The starting design is a nanobody (VHH) directed at an ATP-dependent DNA ligase from Paenibacillus.

Target sequence: MKIKNFKTIDAIILGYRTEPQFGLVLGLHFKTVRYKPVGIVEFGFRVDDKRAFLEIAKQIQTRIDKKTYWIEPMLCCQIQYLERTDQHQLRTTIFKGFLFDKDPENCYWTY

Starting nanobody: QVQLVESGGGLVQAGGSLRLSCAASGLTSSIKSMGWFRQAPGKEREFVAAIGTPRLTLYADSVKGRFTISRDNSKNTQYLQMNSLKPEDTAVYYCAAGRRGLGLRPSDFDYWGQGTQVTVSS

Backbone model:
């Protein structure tokens, strides 16, 4: 019997979307590119996660670009995911919690 | 089980300064954020400041530019430097700590201190 091998990574929250559903825009650092968007997480939030996040996000919001509310990249989260694409995107992502004390400078795309 | 102990409150003239301290003990590795709330007589407990990482600090509009929150993780202690104090800052100040580390409401914090009185005379 084989068990699916979900992986975990600490990612930076770059922004959020409210349509068509609530999601966090995830970022990571690469060797030559920092704060690169690597996917969106839309599932796994607890009852109060959305409310609490939105209250804080309003204080650190920088700009709105089409459907994305961008924020200062000061907040991290733990993400589970099943696979990575050739375009450096995380797929089948599940939100596992905020990492309020994690330094965004330490969130790297690890191979 | 986290215990929070505030200190540094007292009586000060308007325009003066105070520094509040909050030391945490017990299962302190579970603490993700710390903050301060205050409650004046007849009013609801209101948010003052919170800190997650040193770079993520949040303030109520009424205290921005006058109050500075900081945290020394090696001592499990947070501080609130209060400058340019006004009579309307008079309140009991409560230290708070959260395991989730996110939020601006009292319900977002898990542990509370006993409070320390700050009185600002005109």

All structures and outcomes here are computed predictions, and none has been checked by experiment. Residues are numbered sequentially along each chain, without an antibody numbering scheme, and belong to the binder unless marked as the target's.

The nanobody sits against a helical stretch of the target and the neighbouring strands and loops. In CDR3, L102 rests on target F53, I56, L75 and F100, and L104 on target E55 and I56. R105 and D108 form salt bridges with target E55 and R51, respectively. In CDR2, L56 lies against target M74 and F100, L58 meets target I56 and Q59, and R55 pairs with target E105, while T53 shares a backbone hydrogen bond with target F100. CDR1 adds S33 against target F100 and a salt bridge from K32 to target D101.

## Variant 1: L58 and G101

What happens with L58->N in CDR2 and G101->K in CDR3?

Result: The pair is predicted to be damaging, so the starting design remains the parent, the best design so far and the base for the next edits. The nanobody adopts a different pose. N58 trades leucine's contacts with target I56 and Q59 for hydrogen bonds to target E55 and the backbone of target A52. K101 lies on target F100, which glycine only brushes, and hydrogen-bonds to the backbone of target M74. These polar contacts apparently do not make up for the original fit.

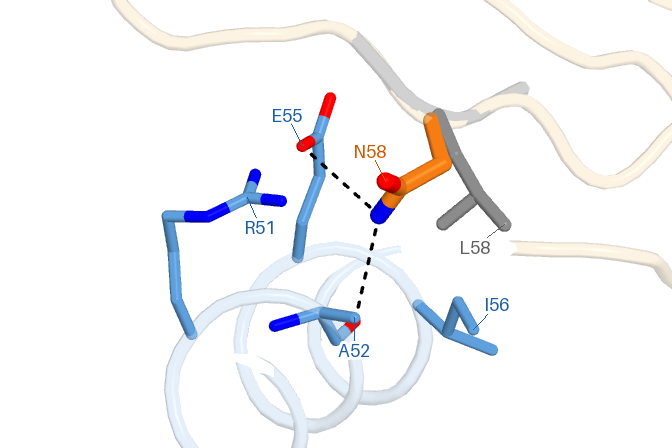
L58->N near target R51, A52, E55 and I56 (blue), with the old side chain in gray, the new one in orange and the old binder laid onto the new pose. These views use one predicted model apiece and draw its polar contacts as dashes; the text follows the consensus of the predictions, so the two can differ.

## Variant 2: I51 and R55

How does the design fare with I51->Y and R55->Q, both in CDR2?

Result: It is far inferior by the score, and the parent stays. In the parent, I51 has no stable target contact and R55 pairs with target E105. The variant cannot be placed reliably on the target. A bulky tyrosine may disturb the base of the loop, but the effects of the two edits cannot be separated.

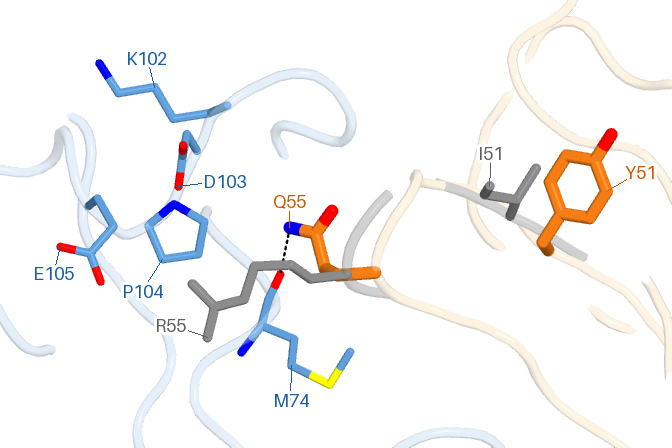
R55->Q and I51->Y, with target M74 and K102 through E105.

## Variant 3: R55

What does the charge-preserving edit R55->K do?

Result: It is predicted to be tolerated, with no real change, and is not adopted. The salt bridge to target E105 disappears, and lysine only grazes target M74. That bridge therefore seems to contribute little.

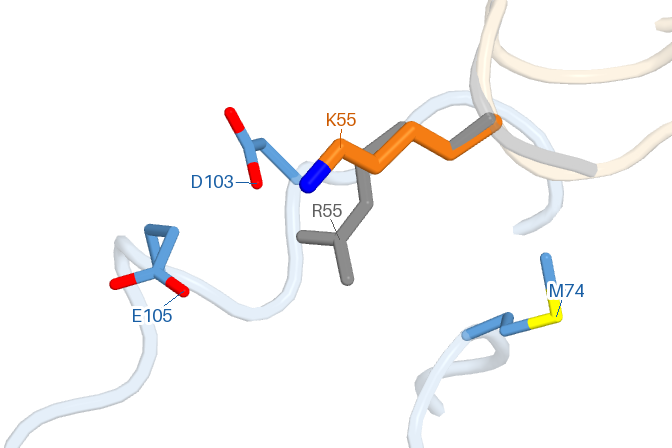
R55->K beside target M74, D103 and E105.

## Variant 4: R100

What follows from removing a CDR3 charge with R100->N?

Result: The variant is about level by the score, and the parent stands. R100 sits near another positive residue, target R46, whereas N100 just skims target F100. Any repulsion relieved here appears too small to show.

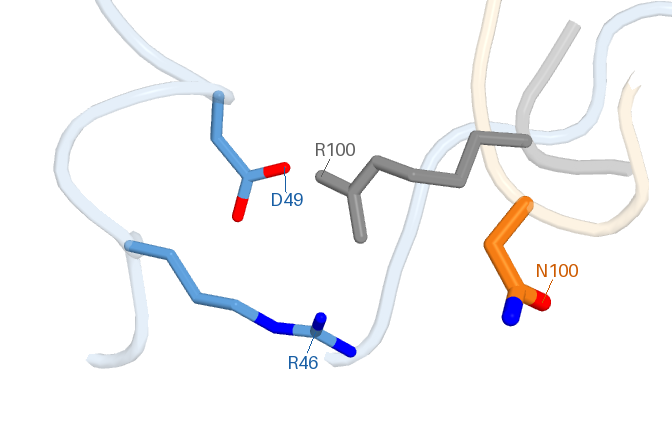
R100->N with target R46 and D49.

## Variant 5: G101

How does G101->R, which puts a long charged side chain into CDR3, affect the design?

Result: The edit is predicted to be severely damaging to this parent and is dropped. Glycine makes marginal contact with target F100, and with arginine no dependable pose emerges. The contacts do not reveal why.

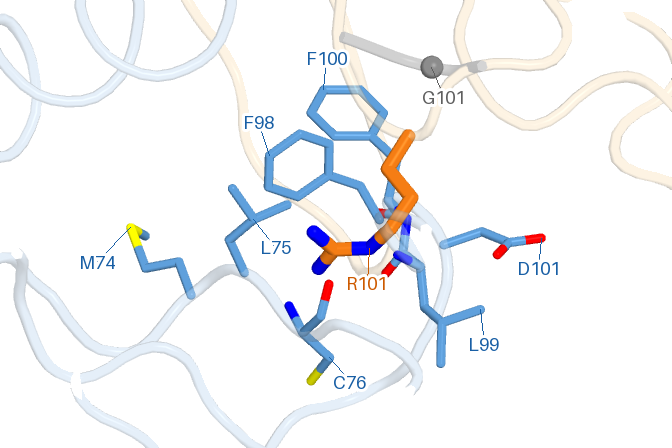
G101->R laid onto the earlier design's pose, near target M74, L75, F98, F100 and D101.

## Variant 6: P54

What comes of P54->K in CDR2?

Result: This variant is inferior by the score, so proline stays. P54 has no lasting contact with the target, while K54 reaches target M74 in an altered pose. Proline restricts the backbone, so it may serve by shaping the loop for its neighbours.

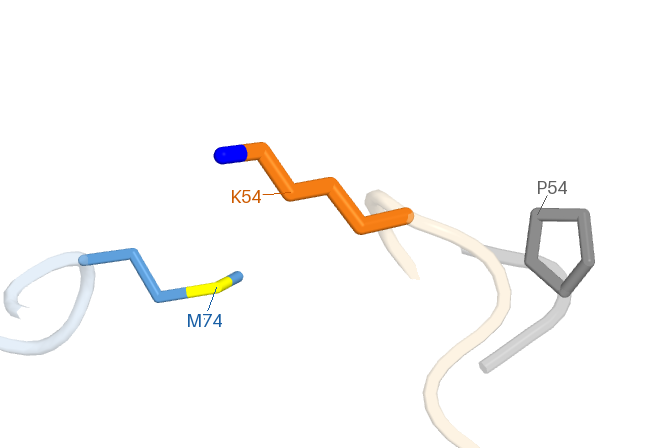
P54->K near target M74, with the old binder laid onto the new pose.

## Variant 7: L58

How does the interface respond to L58->D?

Result: The edit is predicted to be highly damaging and is discarded. Leucine lies against target I56 and Q59, but the aspartate variant finds no reliable placement. Burying a charge against isoleucine is costly, and the earlier variant with N58 is also consistent with a preference for a nonpolar side chain here.

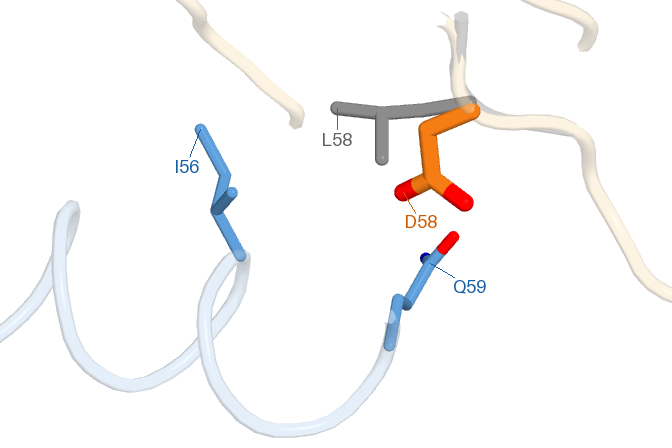
L58->D laid onto the earlier design's pose, beside target I56 and Q59.

## Variant 8: G52 and S107

What happens when G52->I in CDR2 is combined with S107->R in CDR3?

Result: The combination is predicted to be advantageous, and both edits enter the new parent. Where glycine hardly reaches target F100, I52 rests on both target I56 and F100. S107 has no regular partner, whereas R107 forms a salt bridge with target D48, though it also approaches the positive target R51.

Elsewhere, K32 and T53 lose their contacts with target D101, while K32 settles on target F100, R55 on target P104 and R105 against target E55. Filling a hydrophobic gap and adding a charge pair are both plausible gains, and neither edit can be credited alone.

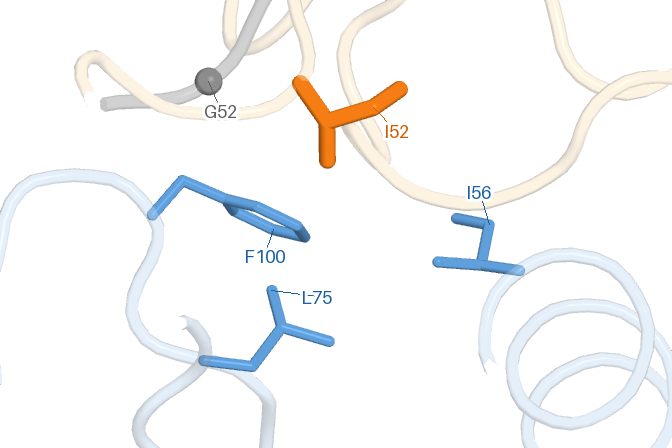
G52->I with target I56, L75 and F100.

## Variant 9: R55

What does R55->K do in this new parent?

Result: Again it is predicted to be tolerated, with no gain, and arginine is retained. R55 now pairs with target D103 and leans on target P104. Lysine keeps the salt bridge without the second contact, which suggests that this position does not need arginine's particular shape.

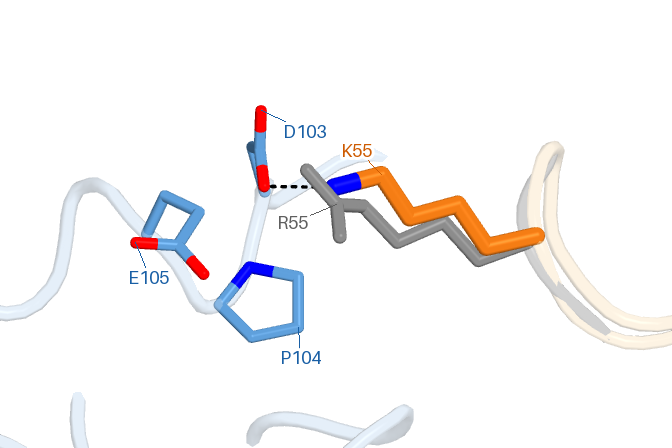
R55->K beside target D103, P104 and E105.

## Variant 10: L58 and R105

How do two acidic replacements, L58->E and R105->D, fare together?

Result: They leave the design far inferior by the score, and neither is kept. E58 loses leucine's contact with target I56 and scarcely meets target Q59. D105 has no consistent contact, giving up arginine's salt bridge to target E55 and its packing against target R51 and E55. T53 gains a hydrogen bond to the backbone of target M74. Both acids may be poorly suited to the neighbourhood of the negative target E55.

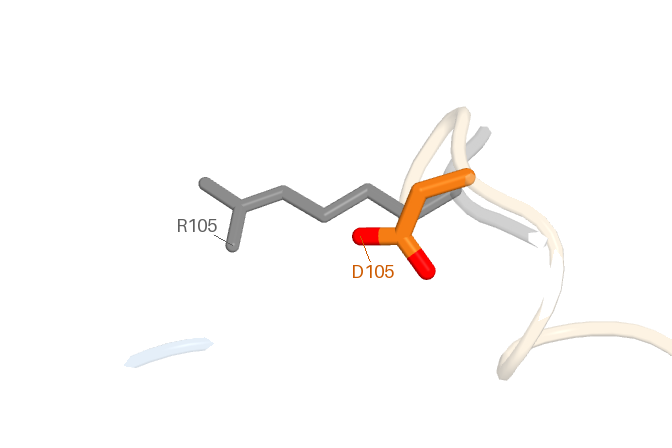
R105->D with the old binder laid onto the new pose and no target residue close enough to draw.

## Variant 11: L56 and Y59

What is the effect of shrinking two CDR2 side chains with L56->T and Y59->A?

Result: The pair is predicted to be very damaging, and the parent is unchanged. L56 now nestles among target I60, M74 and L75, of which threonine reaches only M74. Position 59 just brushes target Q59 either way. I52 and T53 both leave target F100, and R55 leaves target P104, although K32 regains its bridge to target D101 and L104 gains a backbone hydrogen bond with target E55. Lost hydrophobic packing is a likely cause, but Y59 may also support the loop.

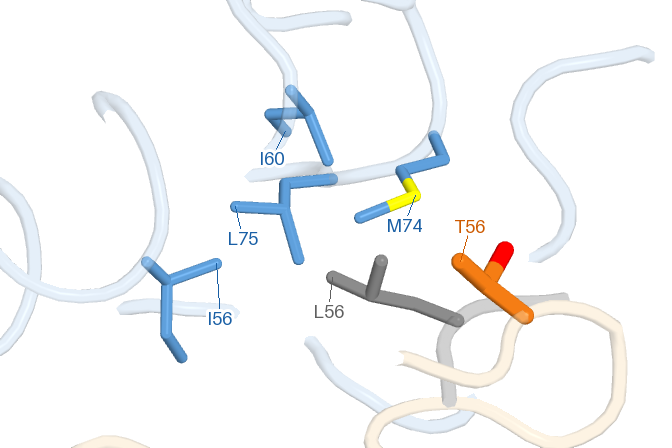
L56->T among target I56, I60, M74 and L75.

## Variant 12: L56 and Y59

What if the same positions receive L56->V and Y59->F?

Result: This variant is also far inferior by the score and is set aside. It yields no trustworthy pose to compare with the parent's. Valine is hydrophobic but, like threonine, short and branched near the backbone, so leucine's reach toward target I60 and L75 may matter. The loss of Y59 in both variants leaves that uncertain.

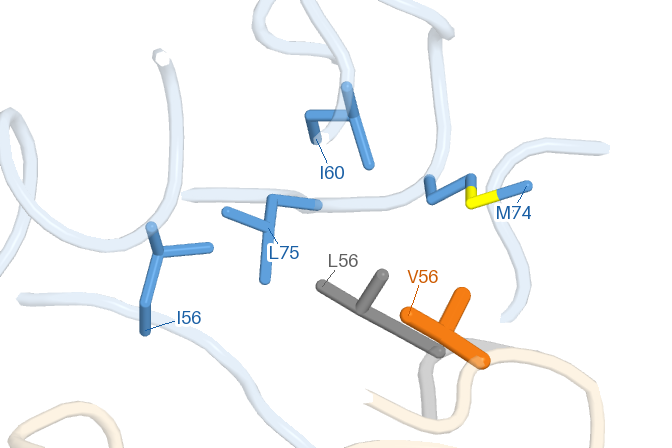
L56->V laid onto the earlier design's pose, with target I56, I60, M74 and L75.

## Variant 13: G101

How does G101->R fare in the parent carrying I52 and R107?

Result: Here it is predicted to be advantageous, and R101 is carried forward. Like glycine, arginine only skims target F100, so its own contacts do not explain the gain. K32 recovers its salt bridge to target D101, while R105 packs less against target E55. The same edit is severely damaging by the score in the starting design. Perhaps I52 and R107 steady the pose enough to accommodate it.

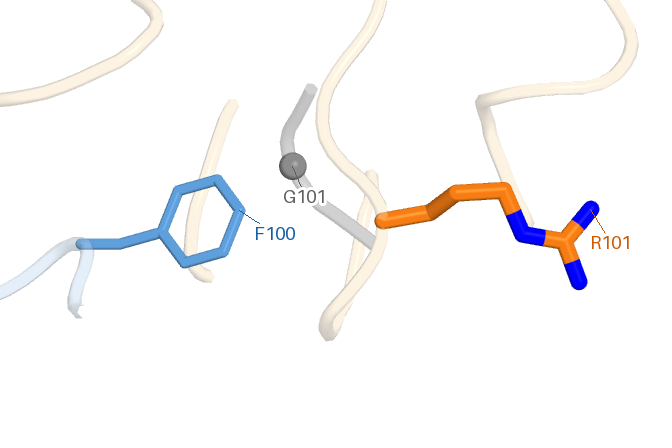
G101->R beside target F100.

## Variant 14: L104

What does moving a side-chain branch with L104->I do?

Result: The edit is predicted to be tolerated, leaving the design about level, and the parent keeps leucine. Isoleucine preserves the contact with target I56, and both it and R105 gain packing against target E55. Either nonpolar shape seems to suit this spot.

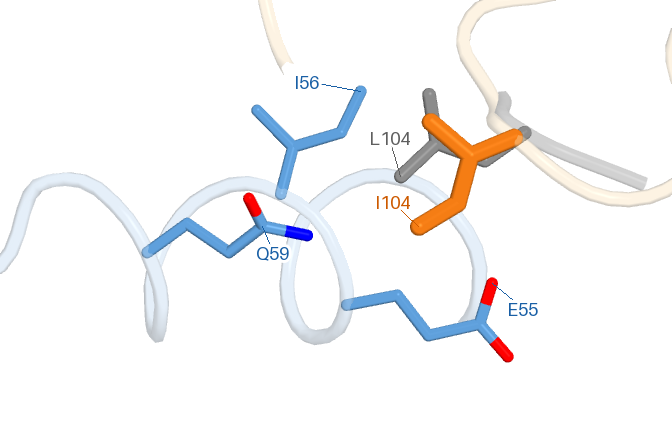
L104->I with target E55, I56 and Q59.

## Variant 15: L56 and R105

What follows from pairing L56->Q with R105->L?

Result: The edits are predicted to be severely damaging and are not kept. No convincing pose is found. Glutamine puts a polar group where leucine meets target I60, M74 and L75, and L105 cannot replace arginine's salt bridge to target E55. Either mismatch could be responsible.

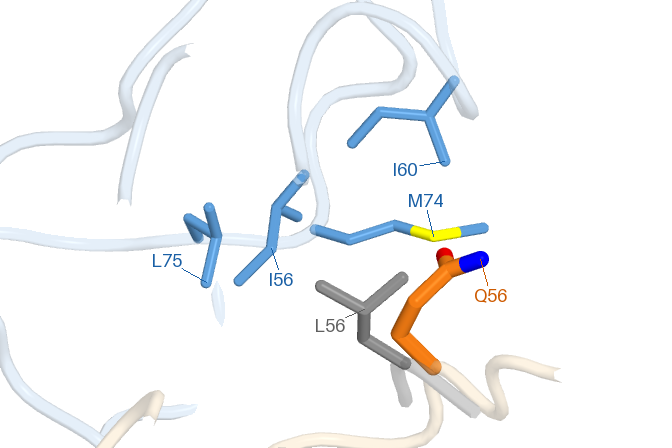
L56->Q laid onto the earlier design's pose, near target I56, I60, M74 and L75.

## Variant 16: T53

How does the design respond when T53->S removes a methyl group?

Result: It is inferior by the score, so threonine remains. Both residues lie against target F100, and serine adds a hydrogen bond to the backbone of target M74. These contacts do not account for the decline, though threonine's branch may help hold CDR2 in shape.

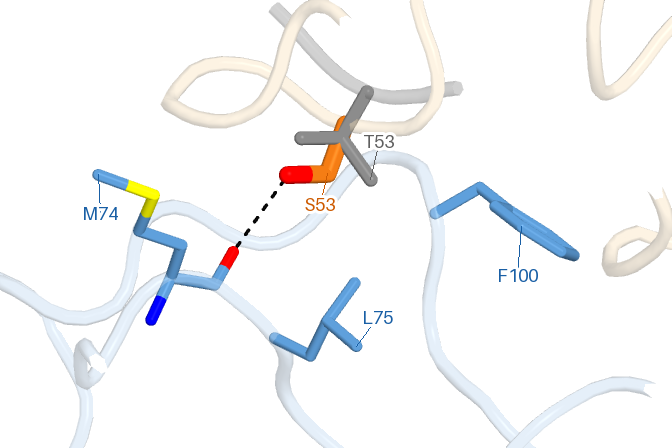
T53->S with target M74, L75 and F100.

## Variant 17: R100

What happens when R100->G removes a CDR3 side chain?

Result: The variant is superior by the score and becomes the parent. Both residues make only glancing contact with target F100, so the contacts offer no explanation. Since asparagine here makes no difference in the starting design, glycine's backbone freedom or the new neighbour R101 may matter more than charge removal alone.

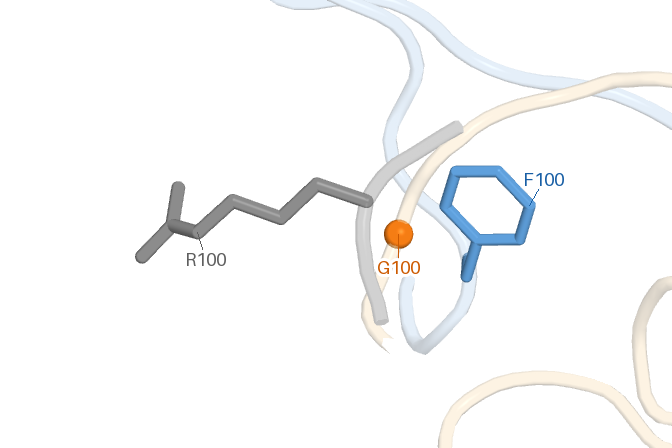
R100->G beside target F100.

## Variant 18: D108

What comes of exchanging an acid for an aromatic ring with D108->Y?

Result: The edit is predicted to be damaging, and the parent stands. Aspartate forms a salt bridge with target R51 despite lying near the negative target E55. Tyrosine rests on target A52 and D48 instead, while I52 loses contact with target F100, L102 with target A52 and R105 with target R51. The charge pair appears more useful than the added bulk.

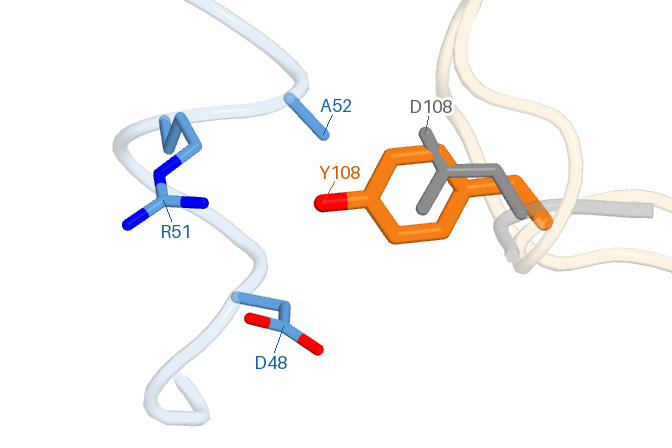
D108->Y with target D48, R51 and A52.

## The final design and the target's preferences

The best design is variant 17, which carries G52->I, R100->G, G101->R and S107->R. It is far superior to the start by the score, and its interface is predicted with confidence.

Final nanobody: QVQLVESGGGLVQAGGSLRLSCAASGLTSSIKSMGWFRQAPGKEREFVAAIITPRLTLYADSVKGRFTISRDNSKNTQYLQMNSLKPEDTAVYYCAAGRGRLGLRPRDFDYWGQGTQVTVSS

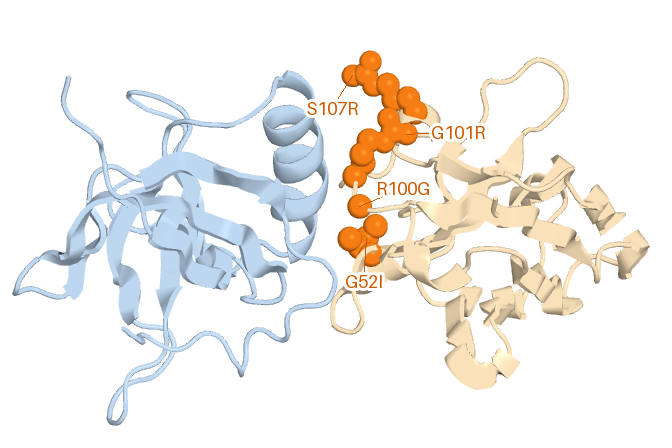
The whole final complex, with the target pale blue, the binder pale orange and the side chains that differ from the start as orange spheres.

The predictions favor nonpolar cover for the patch around target I56 and F100. L102, never edited, sits at its centre against target A52, F53, I56, L75, F98 and F100. Around it, the favored arrangement has I52 and T53 on target F100, L56 on target I60 and M74, and L58 and either leucine or isoleucine at 104 on target I56.

At the rim, the predictions favor complementary charges: K32 with target D101, arginine or lysine at 55 with target D103, R105 with target E55, R107 with target D48 and D108 with target R51. They also favor P54, G100 and R101, which make little direct contact, although the benefit of R101 appears only once I52 and R107 are present.

The predictions argue against an acid at binder position 58, serine at 53, lysine at 54 and tyrosine at 108. Shorter or polar residues at 56 and replacements of Y59 or R105 also look best avoided, though that evidence comes only from paired edits. Overall, this target is predicted to reward intact hydrophobic packing bordered by matched charges more than extra hydrogen bonds.